Mutations in a minibinder against a putative Sphingomonas nucleotidyltransferase

The starting design was a 92-residue minibinder, modelled with its first two helices and an adjoining loop against a putative nucleotidyltransferase from Sphingomonas. All structures and effects on binding here were computed predictions, not measurements.

Target sequence: MTGSADILLTPAQRDELLKVFGAFVPAVTRVDVFGSRASGSARPGSDVDLVVDGAVDDAVVARIARALDDSYLSIFADVTSYAALSDDSFGRAVRQSARPLFDAEDLRAAPRFIPVDGRSDWYHA

Starting design: SEEGLSEEERRERRKIRAKVIMRVIDELYEEADEEDRKILESVREELVKNPGKFTSKRNIEEFYKILMRYPGVDREDREIVLKILEEALRRQ

Computed backbone of the complex, before any changes:
Amino acid sequence: MTGSADILLTPAQRDELLKVFGAFVPAVTRVDVFGSRASGSARPGSDVDLVVDGAVDDAVVARIARALDDSYLSIFADVTSYAALSDDSFGRAVRQSARPLFDAEDLRAAPRFIPVDGRSDWYHA
Amino acid sequence: SEEGLSEEERRERRKIRAKVIMRVIDELYEEADEEDRKILESVREELVKNPGKFTSKRNIEEFYKILMRYPGVDREDREIVLKILEEALRRQ
């Protein structure tokens, strides 16, 4: 691990995100970062802005958001999907700035997600 | 006190405590040397395996020492974690 001063994600944050999104395979096939952490302008405590690809509707996004809230992730995460992005200036900016975080191979190999209260059966049915 | 709290409220408190602890660990990890980083990794692993609580006296004591060594962590979060560790030490 290099660049500990990089503000994109710490190893622990990246690992926790991988575990969470791995619980949503095969619906989620890719996770990208946008916003300040993608542009390099983020502060250590900044939220992480995530956009997911795959067979992801609003119900899946809501489940991901709940899993992130139940996780050991140290920062707040905002999740949307490419399917939900509008054609306005925001949606175009997201599509243009998004940088890859996890691909399908990464997600299939993800370690098991363990929520804070230990109720992993909600996420691994 | 936890009197009058629903099960949902108790769960939310546990999540908030766990997230504050993890945020402090992440901040310390950026400043810590290699030896202290190994201790922080052990603390993180304990919390994940034992949902949001400390059971190892060694980890409690070592984490406390690391907090004292690196006082530049966010003041409010540091104070919350210090109180948690002091309470955990009393239960030893």
């Amino acid at each position: 691990m290099t660049g500990s001063a990089d503000i994109l994600l710490t190893p622990a944050q990246r690992d926790e995100l991988l575990k969470v999104f791995g619980a949503f395979v095969p619906a989620v096939t890719r996770v990208d970062v946008f916003g300040s952490r993608a542009s390099g302008s983020a502060r250590p405590g900044s939220d992480v802005d995530l956009v997911v690809d795959g067979a992801v509707d609003d119900a899946v996004v809501a489940r991901i958001a709940r899993a992130l809230d139940d996780s050991y992730l140290s920062i707040f995460a905002d999740v949307t999907s490419y399917a939900a992005l509008s054609d306005d200036s925001f949606g175009r900016a997201v599509r243009q700035s998004a940088r890859p975080l996890f691909d399908a191979e990464d997600l299939r190999a993800a370690p098991r997600f363990i929520p804070v209260d230990g109720r992993s059966d909600w996420y691994h049915a | 006190s936890e009197e009058g709290l629903s099960e949902e409220e108790r769960r939310e408190r546990r999540k908030i405590r766990a997230k504050v602890i993890m945020r402090v660990i992440d901040e310390l990890y950026e400043e810590a040397d290699e030896e202290d980083r190994k201790i922080l990794e052990s603390v993180r692993e304990e919390l994940v395996k034992n949902p949001g609580k400390f059971t190892s006296k060694r980890n409690i004591e070592e984490f406390y020492k690391i907090l004292m060594r690196y006082p530049g962590v966010d003041r409010e979060d540091r104070e919350i974690v210090l109180k948690i560790l002091e309470e955990a030490l009393r239960r030893q």

On the binder's first helix, Arg11 formed a salt bridge with target Asp117, and Lys15 paired with target Asp69 and Asp70. Lys19 hydrogen-bonded to the target backbone, and Asp26 to target Ser74. Binder Ala18, Met22 and Val48 gathered around target Tyr72. Each step altered the best design so far, called the parent sequence.

Step 1. M22G removed a first-helix side chain that rested on target Tyr72. Predicted affinity was lower, and no reliable binding pose emerged. Glycine probably left the ring uncovered and may also have loosened the helix.

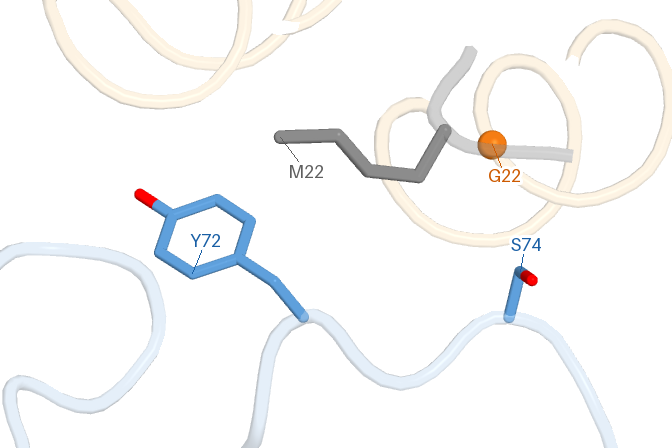
M22G near target Tyr72 and Ser74, with the old side chain gray, the new one orange and target residues blue. In every panel, a dashed line is a polar contact in that particular model; a bond that most other predictions lack is treated as absent in the text.

Step 2. K19Y replaced the first-helix lysine that hydrogen-bonded to the backbone of target Ser71 and Leu73. The calculation disfavored it and could not place the binder with confidence. A rigid ring presumably could not reach backbone oxygens as lysine's flexible, charged tip did.

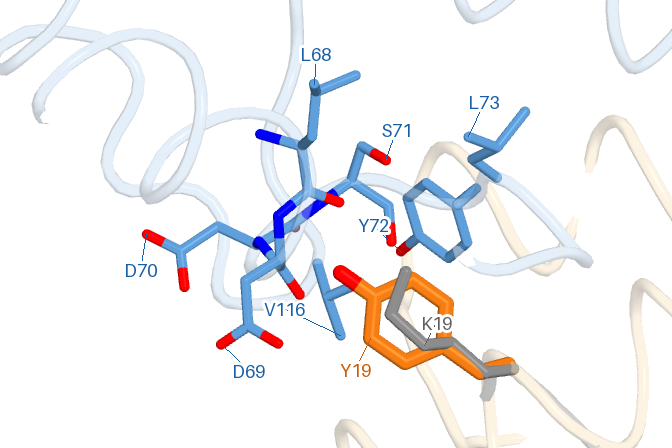
K19Y, laid onto the earlier design's pose, near target Ser71, Tyr72 and Leu73.

Step 3. E30F changed a first-helix glutamate that only grazed target Thr10. It was predicted to boost binding greatly and joined the parent sequence. Phe30 lay against target Leu8, Thr10 and Pro44, while binder Asp26 and Tyr29 also engaged Thr10. Burying this largely nonpolar patch likely outweighed the loss of a backbone hydrogen bond from binder Leu47 to target Tyr72.

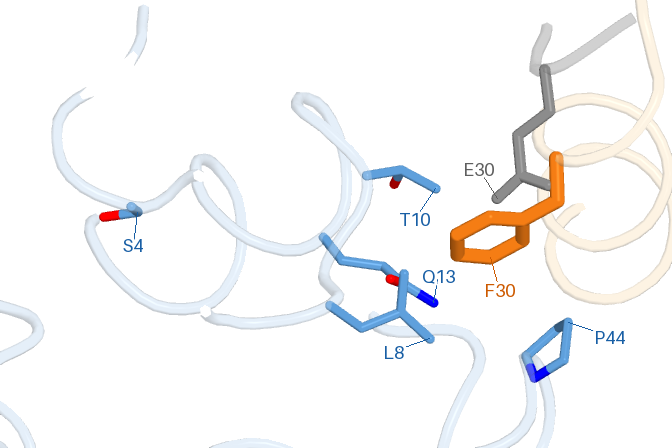
E30F beside target Leu8, Thr10 and Pro44.

Step 4. M22L exchanged the methionine on target Tyr72 for leucine. Predicted affinity was higher, and the mutation was kept. Leu22 touched both Tyr72 and Ser74 of the target, and binder Arg44 gained a hydrogen bond to the Tyr72 backbone, though binder Lys15 lost some packing. Leucine may have supplied the nonpolar cover that glycine lacked, with less flexibility than methionine.

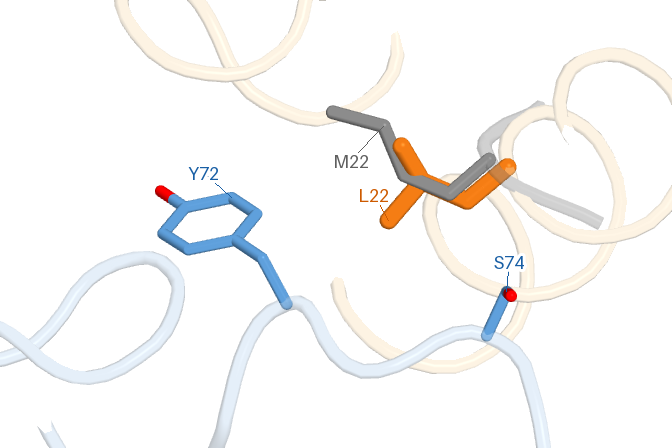
M22L beside target Tyr72 and Ser74.

Step 5. R11V and V48W came together. Binder Arg11 had paired with target Asp70, bonded to the backbone of Val116 and Asp117, and lain against Asp117 and Trp122; second-helix Val48 had met target Tyr72 through side chain and backbone. The pair was expected to hurt badly and was dropped. Val11 touched only Asp117, while Trp48 kept the Tyr72 contacts. Either arginine's lost bonds or tryptophan's bulk could have been responsible.

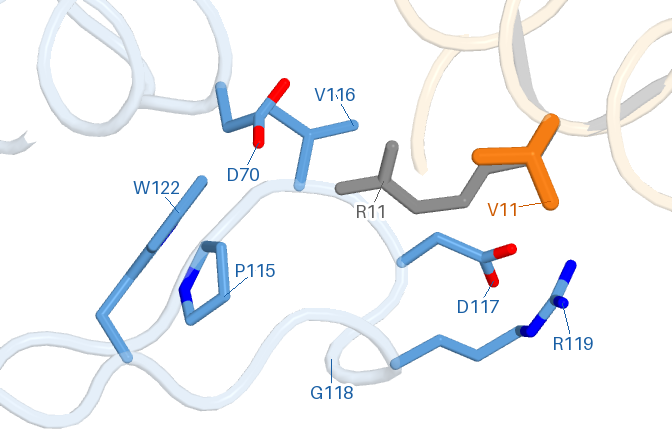
R11V near target Asp70, Val116, Asp117 and Trp122.

Step 6. R37Q altered a second-helix arginine that brushed target Met1, and P51V a loop proline lying on target Tyr72, Val116 and Asp117. The calculation favored the pair, and both were carried forward. Gln37 made no lasting contact, Val51 touched only Asp117, and binder Lys15 regained its packing on target Asp69. These contacts did not explain the gain, and neither mutation could be credited alone.

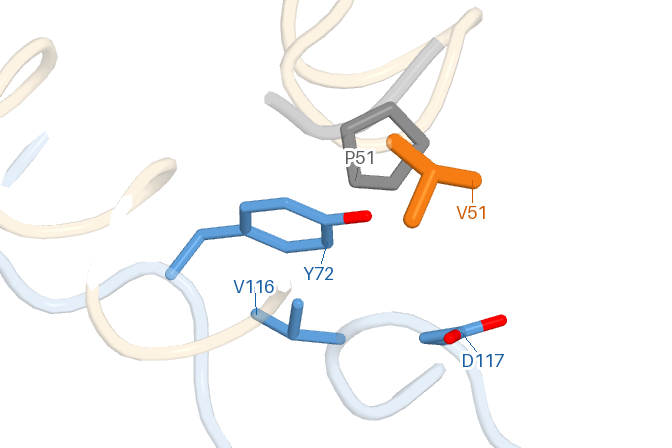
P51V near target Tyr72, Val116 and Asp117.

Step 7. R44H was combined with K53L. Second-helix Arg44 had touched target Ala12 and bonded to the Tyr72 backbone, whereas Lys53, in the loop, had no stable contact. Predicted affinity was much lower. His44 still met Ala12, but both its bond to Tyr72 and that of binder Val48 were gone. Histidine was perhaps too short, although Leu53, still off the interface, may have contributed.

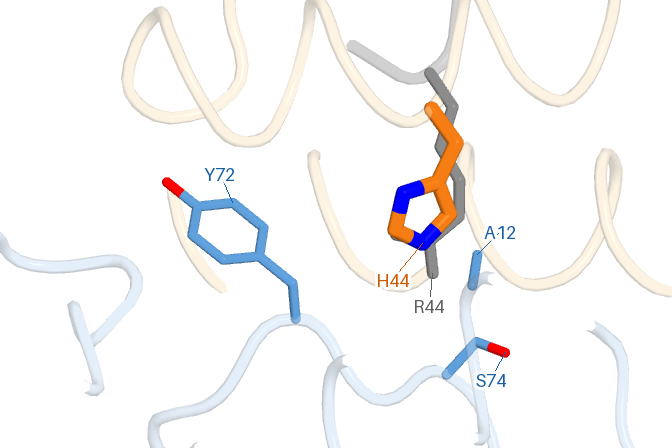
R44H near target Ala12 and Tyr72.

Step 8. V48I added a methyl group to the valine that leaned on target Tyr72 and hydrogen-bonded to it through the backbone. This was expected to hurt, so valine stayed. Ile48 kept both interactions, leaving no clear cause; the space may simply have been tight.

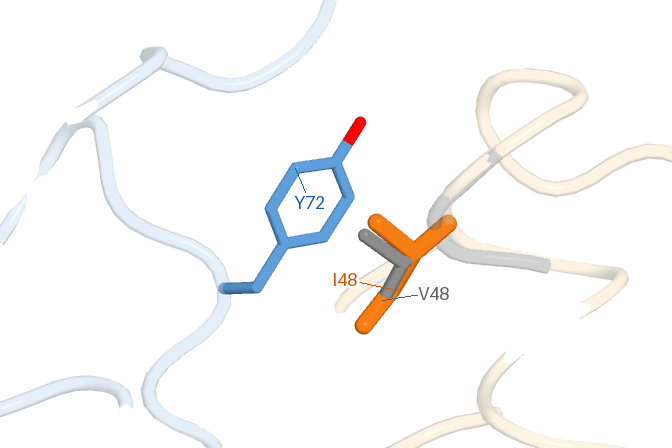
V48I beside target Tyr72.

Step 9. R23Q changed a first-helix residue that skimmed target Ser74, and V48F again replaced the valine on Tyr72. Together they were predicted to diminish binding sharply. Gln23 remained peripheral, while Phe48 touched target Tyr72 and Ile114 but lost the backbone hydrogen bond. Crowding at position 48 would fit the isoleucine and tryptophan results, though R23Q was not tested separately.

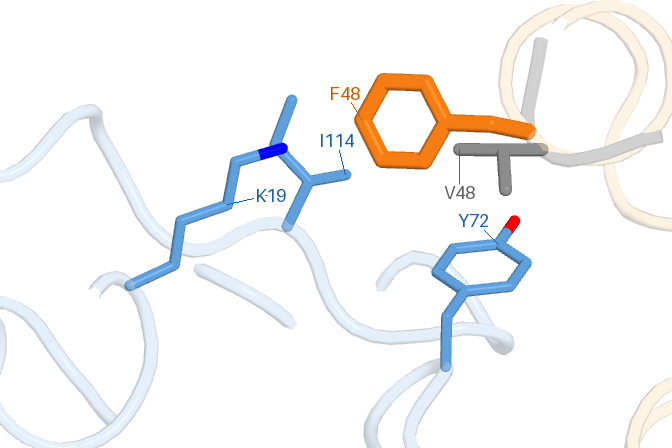
V48F near target Tyr72 and Ile114.

Step 10. L22F enlarged the leucine on target Tyr72, while F30E removed the ring covering target Leu8, Leu9, Thr10 and Pro44. The calculation strongly disfavored the combination and found no dependable pose. Reversing step 3 probably cost much, so the effect of Phe22 itself remained unknown.

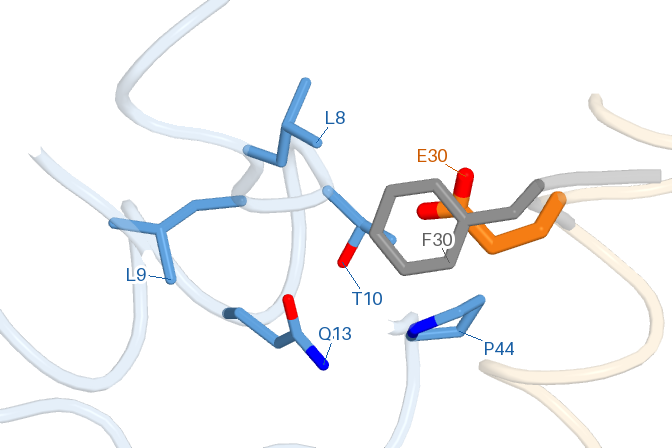
F30E near target Leu8, Leu9, Thr10 and Pro44.

Step 11. D26G and F30Y altered the aspartate that touched target Gln13 and hydrogen-bonded to Ser74, along with the phenylalanine on the nonpolar patch. Predicted affinity fell steeply. Gly26 hardly reached Ser74. Tyr30 bonded to the backbone of target Leu8 and stayed on Thr10 and Pro44, but no longer packed against Leu8 or Leu9. Either loss could have mattered.

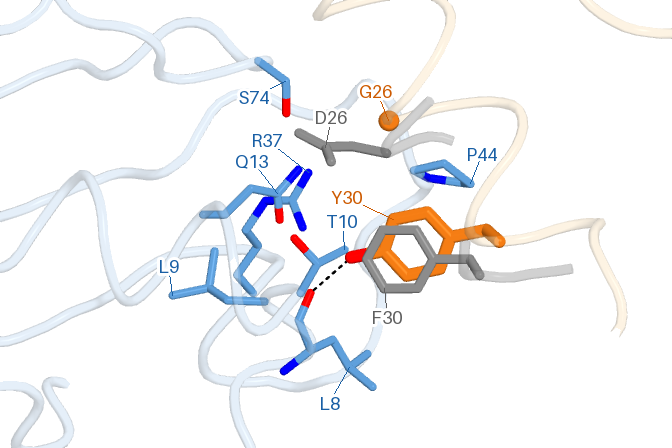
F30Y and D26G near target Leu8, Thr10, Gln13, Pro44 and Ser74.

Step 12. D26Q put a longer, neutral side chain in place of the aspartate between target Gln13 and Ser74. It was expected to hurt severely, and the binder's placement became uncertain. The site may have required aspartate's short reach, its charge, or both.

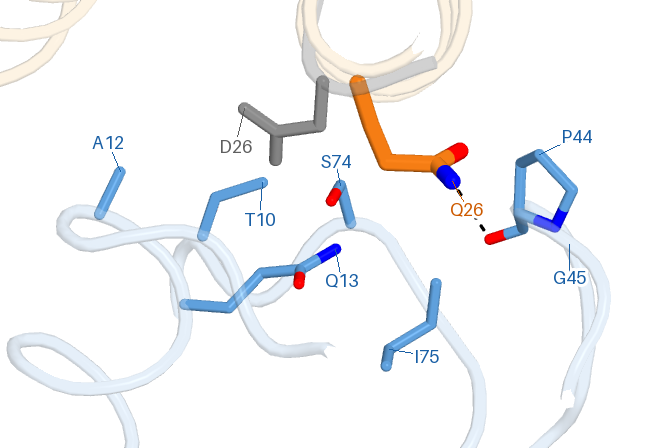
D26Q near target Gln13 and Ser74.

Step 13. R14D reversed the charge of a first-helix arginine paired with target Asp117, and D26E lengthened the aspartate bonded to Ser74. The pair was heavily disfavored by the calculation. Asp14 lost steady contact, plausibly repelled by Asp117. Glu26 hydrogen-bonded to target Gln13 and Ser74 but no longer packed on the serine. The two effects could not be separated here.

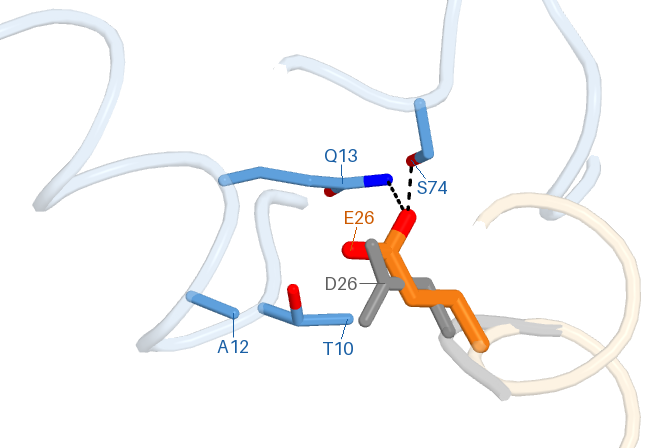
D26E near target Gln13 and Ser74.

Step 14. K15E replaced the lysine that bridged to target Asp69 and Asp70 and touched Val116. Predicted affinity was far lower. Glu15 kept Val116 and bonded to the backbone of target Asp117, but its salt bridges vanished, as did the one from binder Arg14. An acid among these aspartates probably unsettled the whole charged cluster.

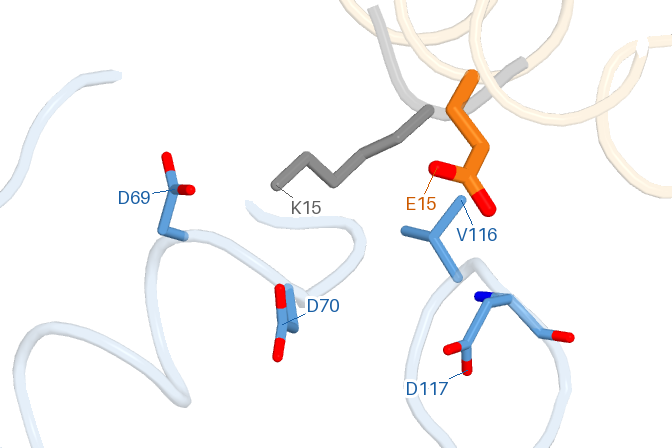
K15E near target Asp69, Asp70, Val116 and Asp117.

Step 15. R23K swapped one positive residue for another at the fringe of target Ser74. Predicted affinity was essentially unchanged, and the parent sequence kept arginine. Lys23 made equally faint contact, consistent with a position at the interface's edge.

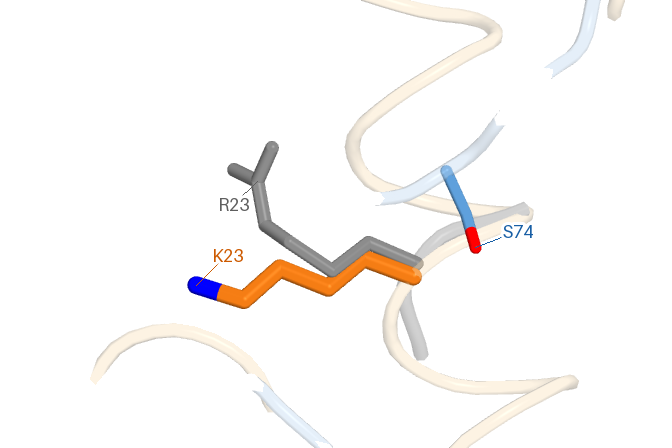
R23K near target Ser74.

Step 16. D26E, now alone, extended the aspartate at target Gln13 and Ser74 by one carbon. It was predicted to diminish binding greatly, and no trustworthy pose was found. Since the charge was preserved, length seemed to be the problem, as it may have been for glutamine.

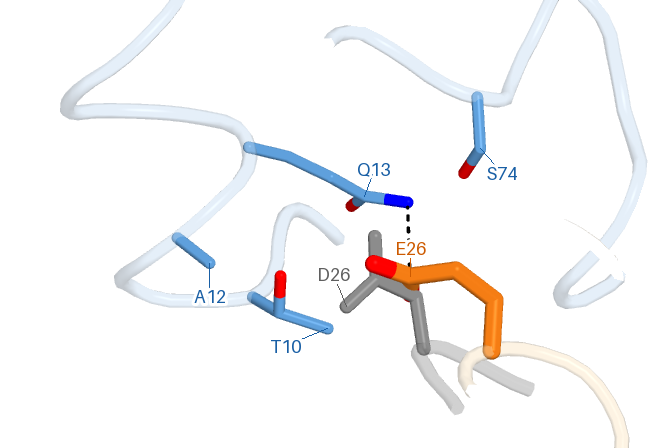
D26E near target Thr10, Gln13 and Ser74.

Step 17. K15L and D26N neutralized the lysine paired with target Asp69 and Asp70 and the aspartate bonded to Ser74. The calculation disfavored them by a wide margin, leaving the pose unresolved. Leucine could form no salt bridges, so this step could not show whether asparagine alone would be tolerated.

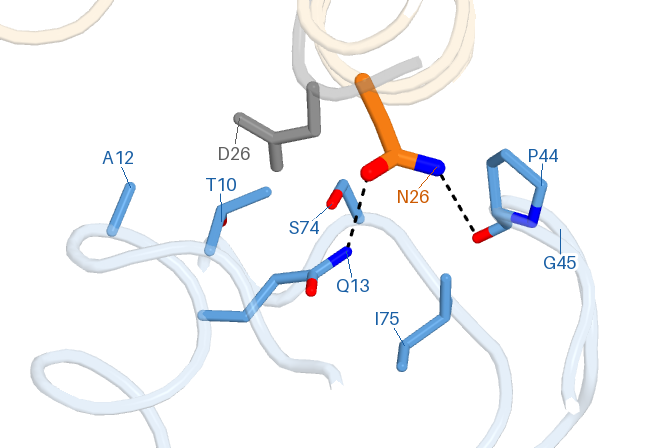
D26N near target Gln13 and Ser74.

Step 18. Y29S shrank a first-helix tyrosine that lay over target Thr10 and Pro11. Predicted affinity dropped a long way, and the model settled on no clear pose. Serine was likely too small to cover that surface beside binder Phe30.

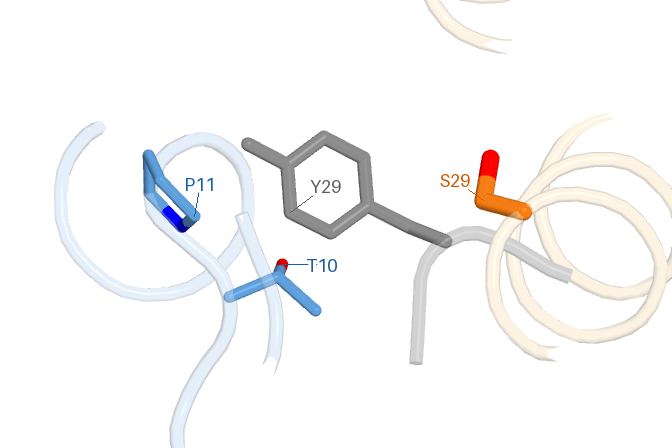
Y29S near target Thr10 and Pro11.

Step 19. K19R replaced the lysine that hydrogen-bonded to the backbone of target Leu68, Ser71 and Leu73. Despite keeping the charge, it was expected to hurt greatly. Arg19 left those partners for a salt bridge and a backbone bond with target Asp69. Together with K19Y, this suggested a site shaped for lysine's small ammonium group.

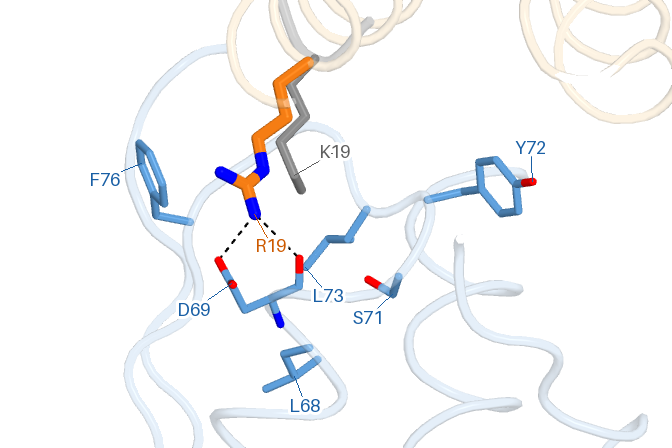
K19R near target Leu68, Asp69, Ser71 and Leu73.

The best design was the parent sequence from step 6, carrying M22L, E30F, R37Q and P51V. Its interface was modelled with confidence, and its predicted affinity was far higher than at the start.

Final design: SEEGLSEEERRERRKIRAKVILRVIDELYFEADEEDQKILESVREELVKNVGKFTSKRNIEEFYKILMRYPGVDREDREIVLKILEEALRRQ

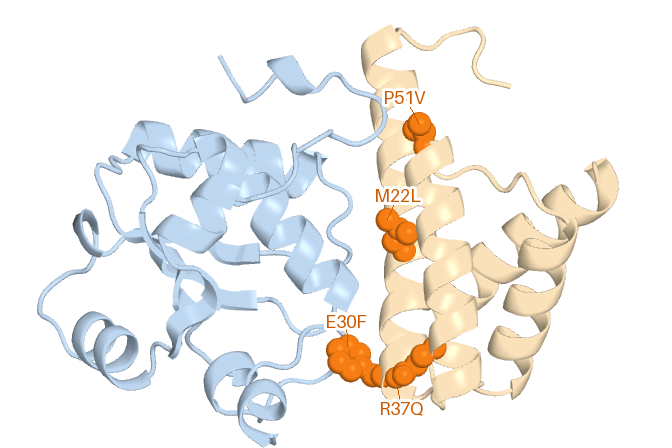
The final complex, with the target pale blue, the binder pale orange and side chains that differ from the start as orange spheres.

For this target, the predictions favored aromatic cover at one end of the interface: binder Phe30 on target Leu8, Leu9, Thr10 and Pro44, with Tyr29 over Thr10 and Pro11. In the middle, they preferred modest nonpolar side chains, Leu22 and Val48, around target Tyr72. They also favored precisely sized polar groups, with Asp26 at target Ser74 and Lys19 at the backbone of Leu68, Ser71 and Leu73. At the other end, target Asp69 and Asp70 called for positive charge from binder Lys15. Binder Arg11, Arg14 and Arg44 also seemed worth keeping, though they were only changed in paired mutations.

The predictions argued against acids at binder positions 15 and 30, glycine at 22, serine at 29, and larger side chains at 19, 26 or 48. Even conservative swaps were disfavored at those last positions, whereas peripheral position 23 accepted either arginine or lysine.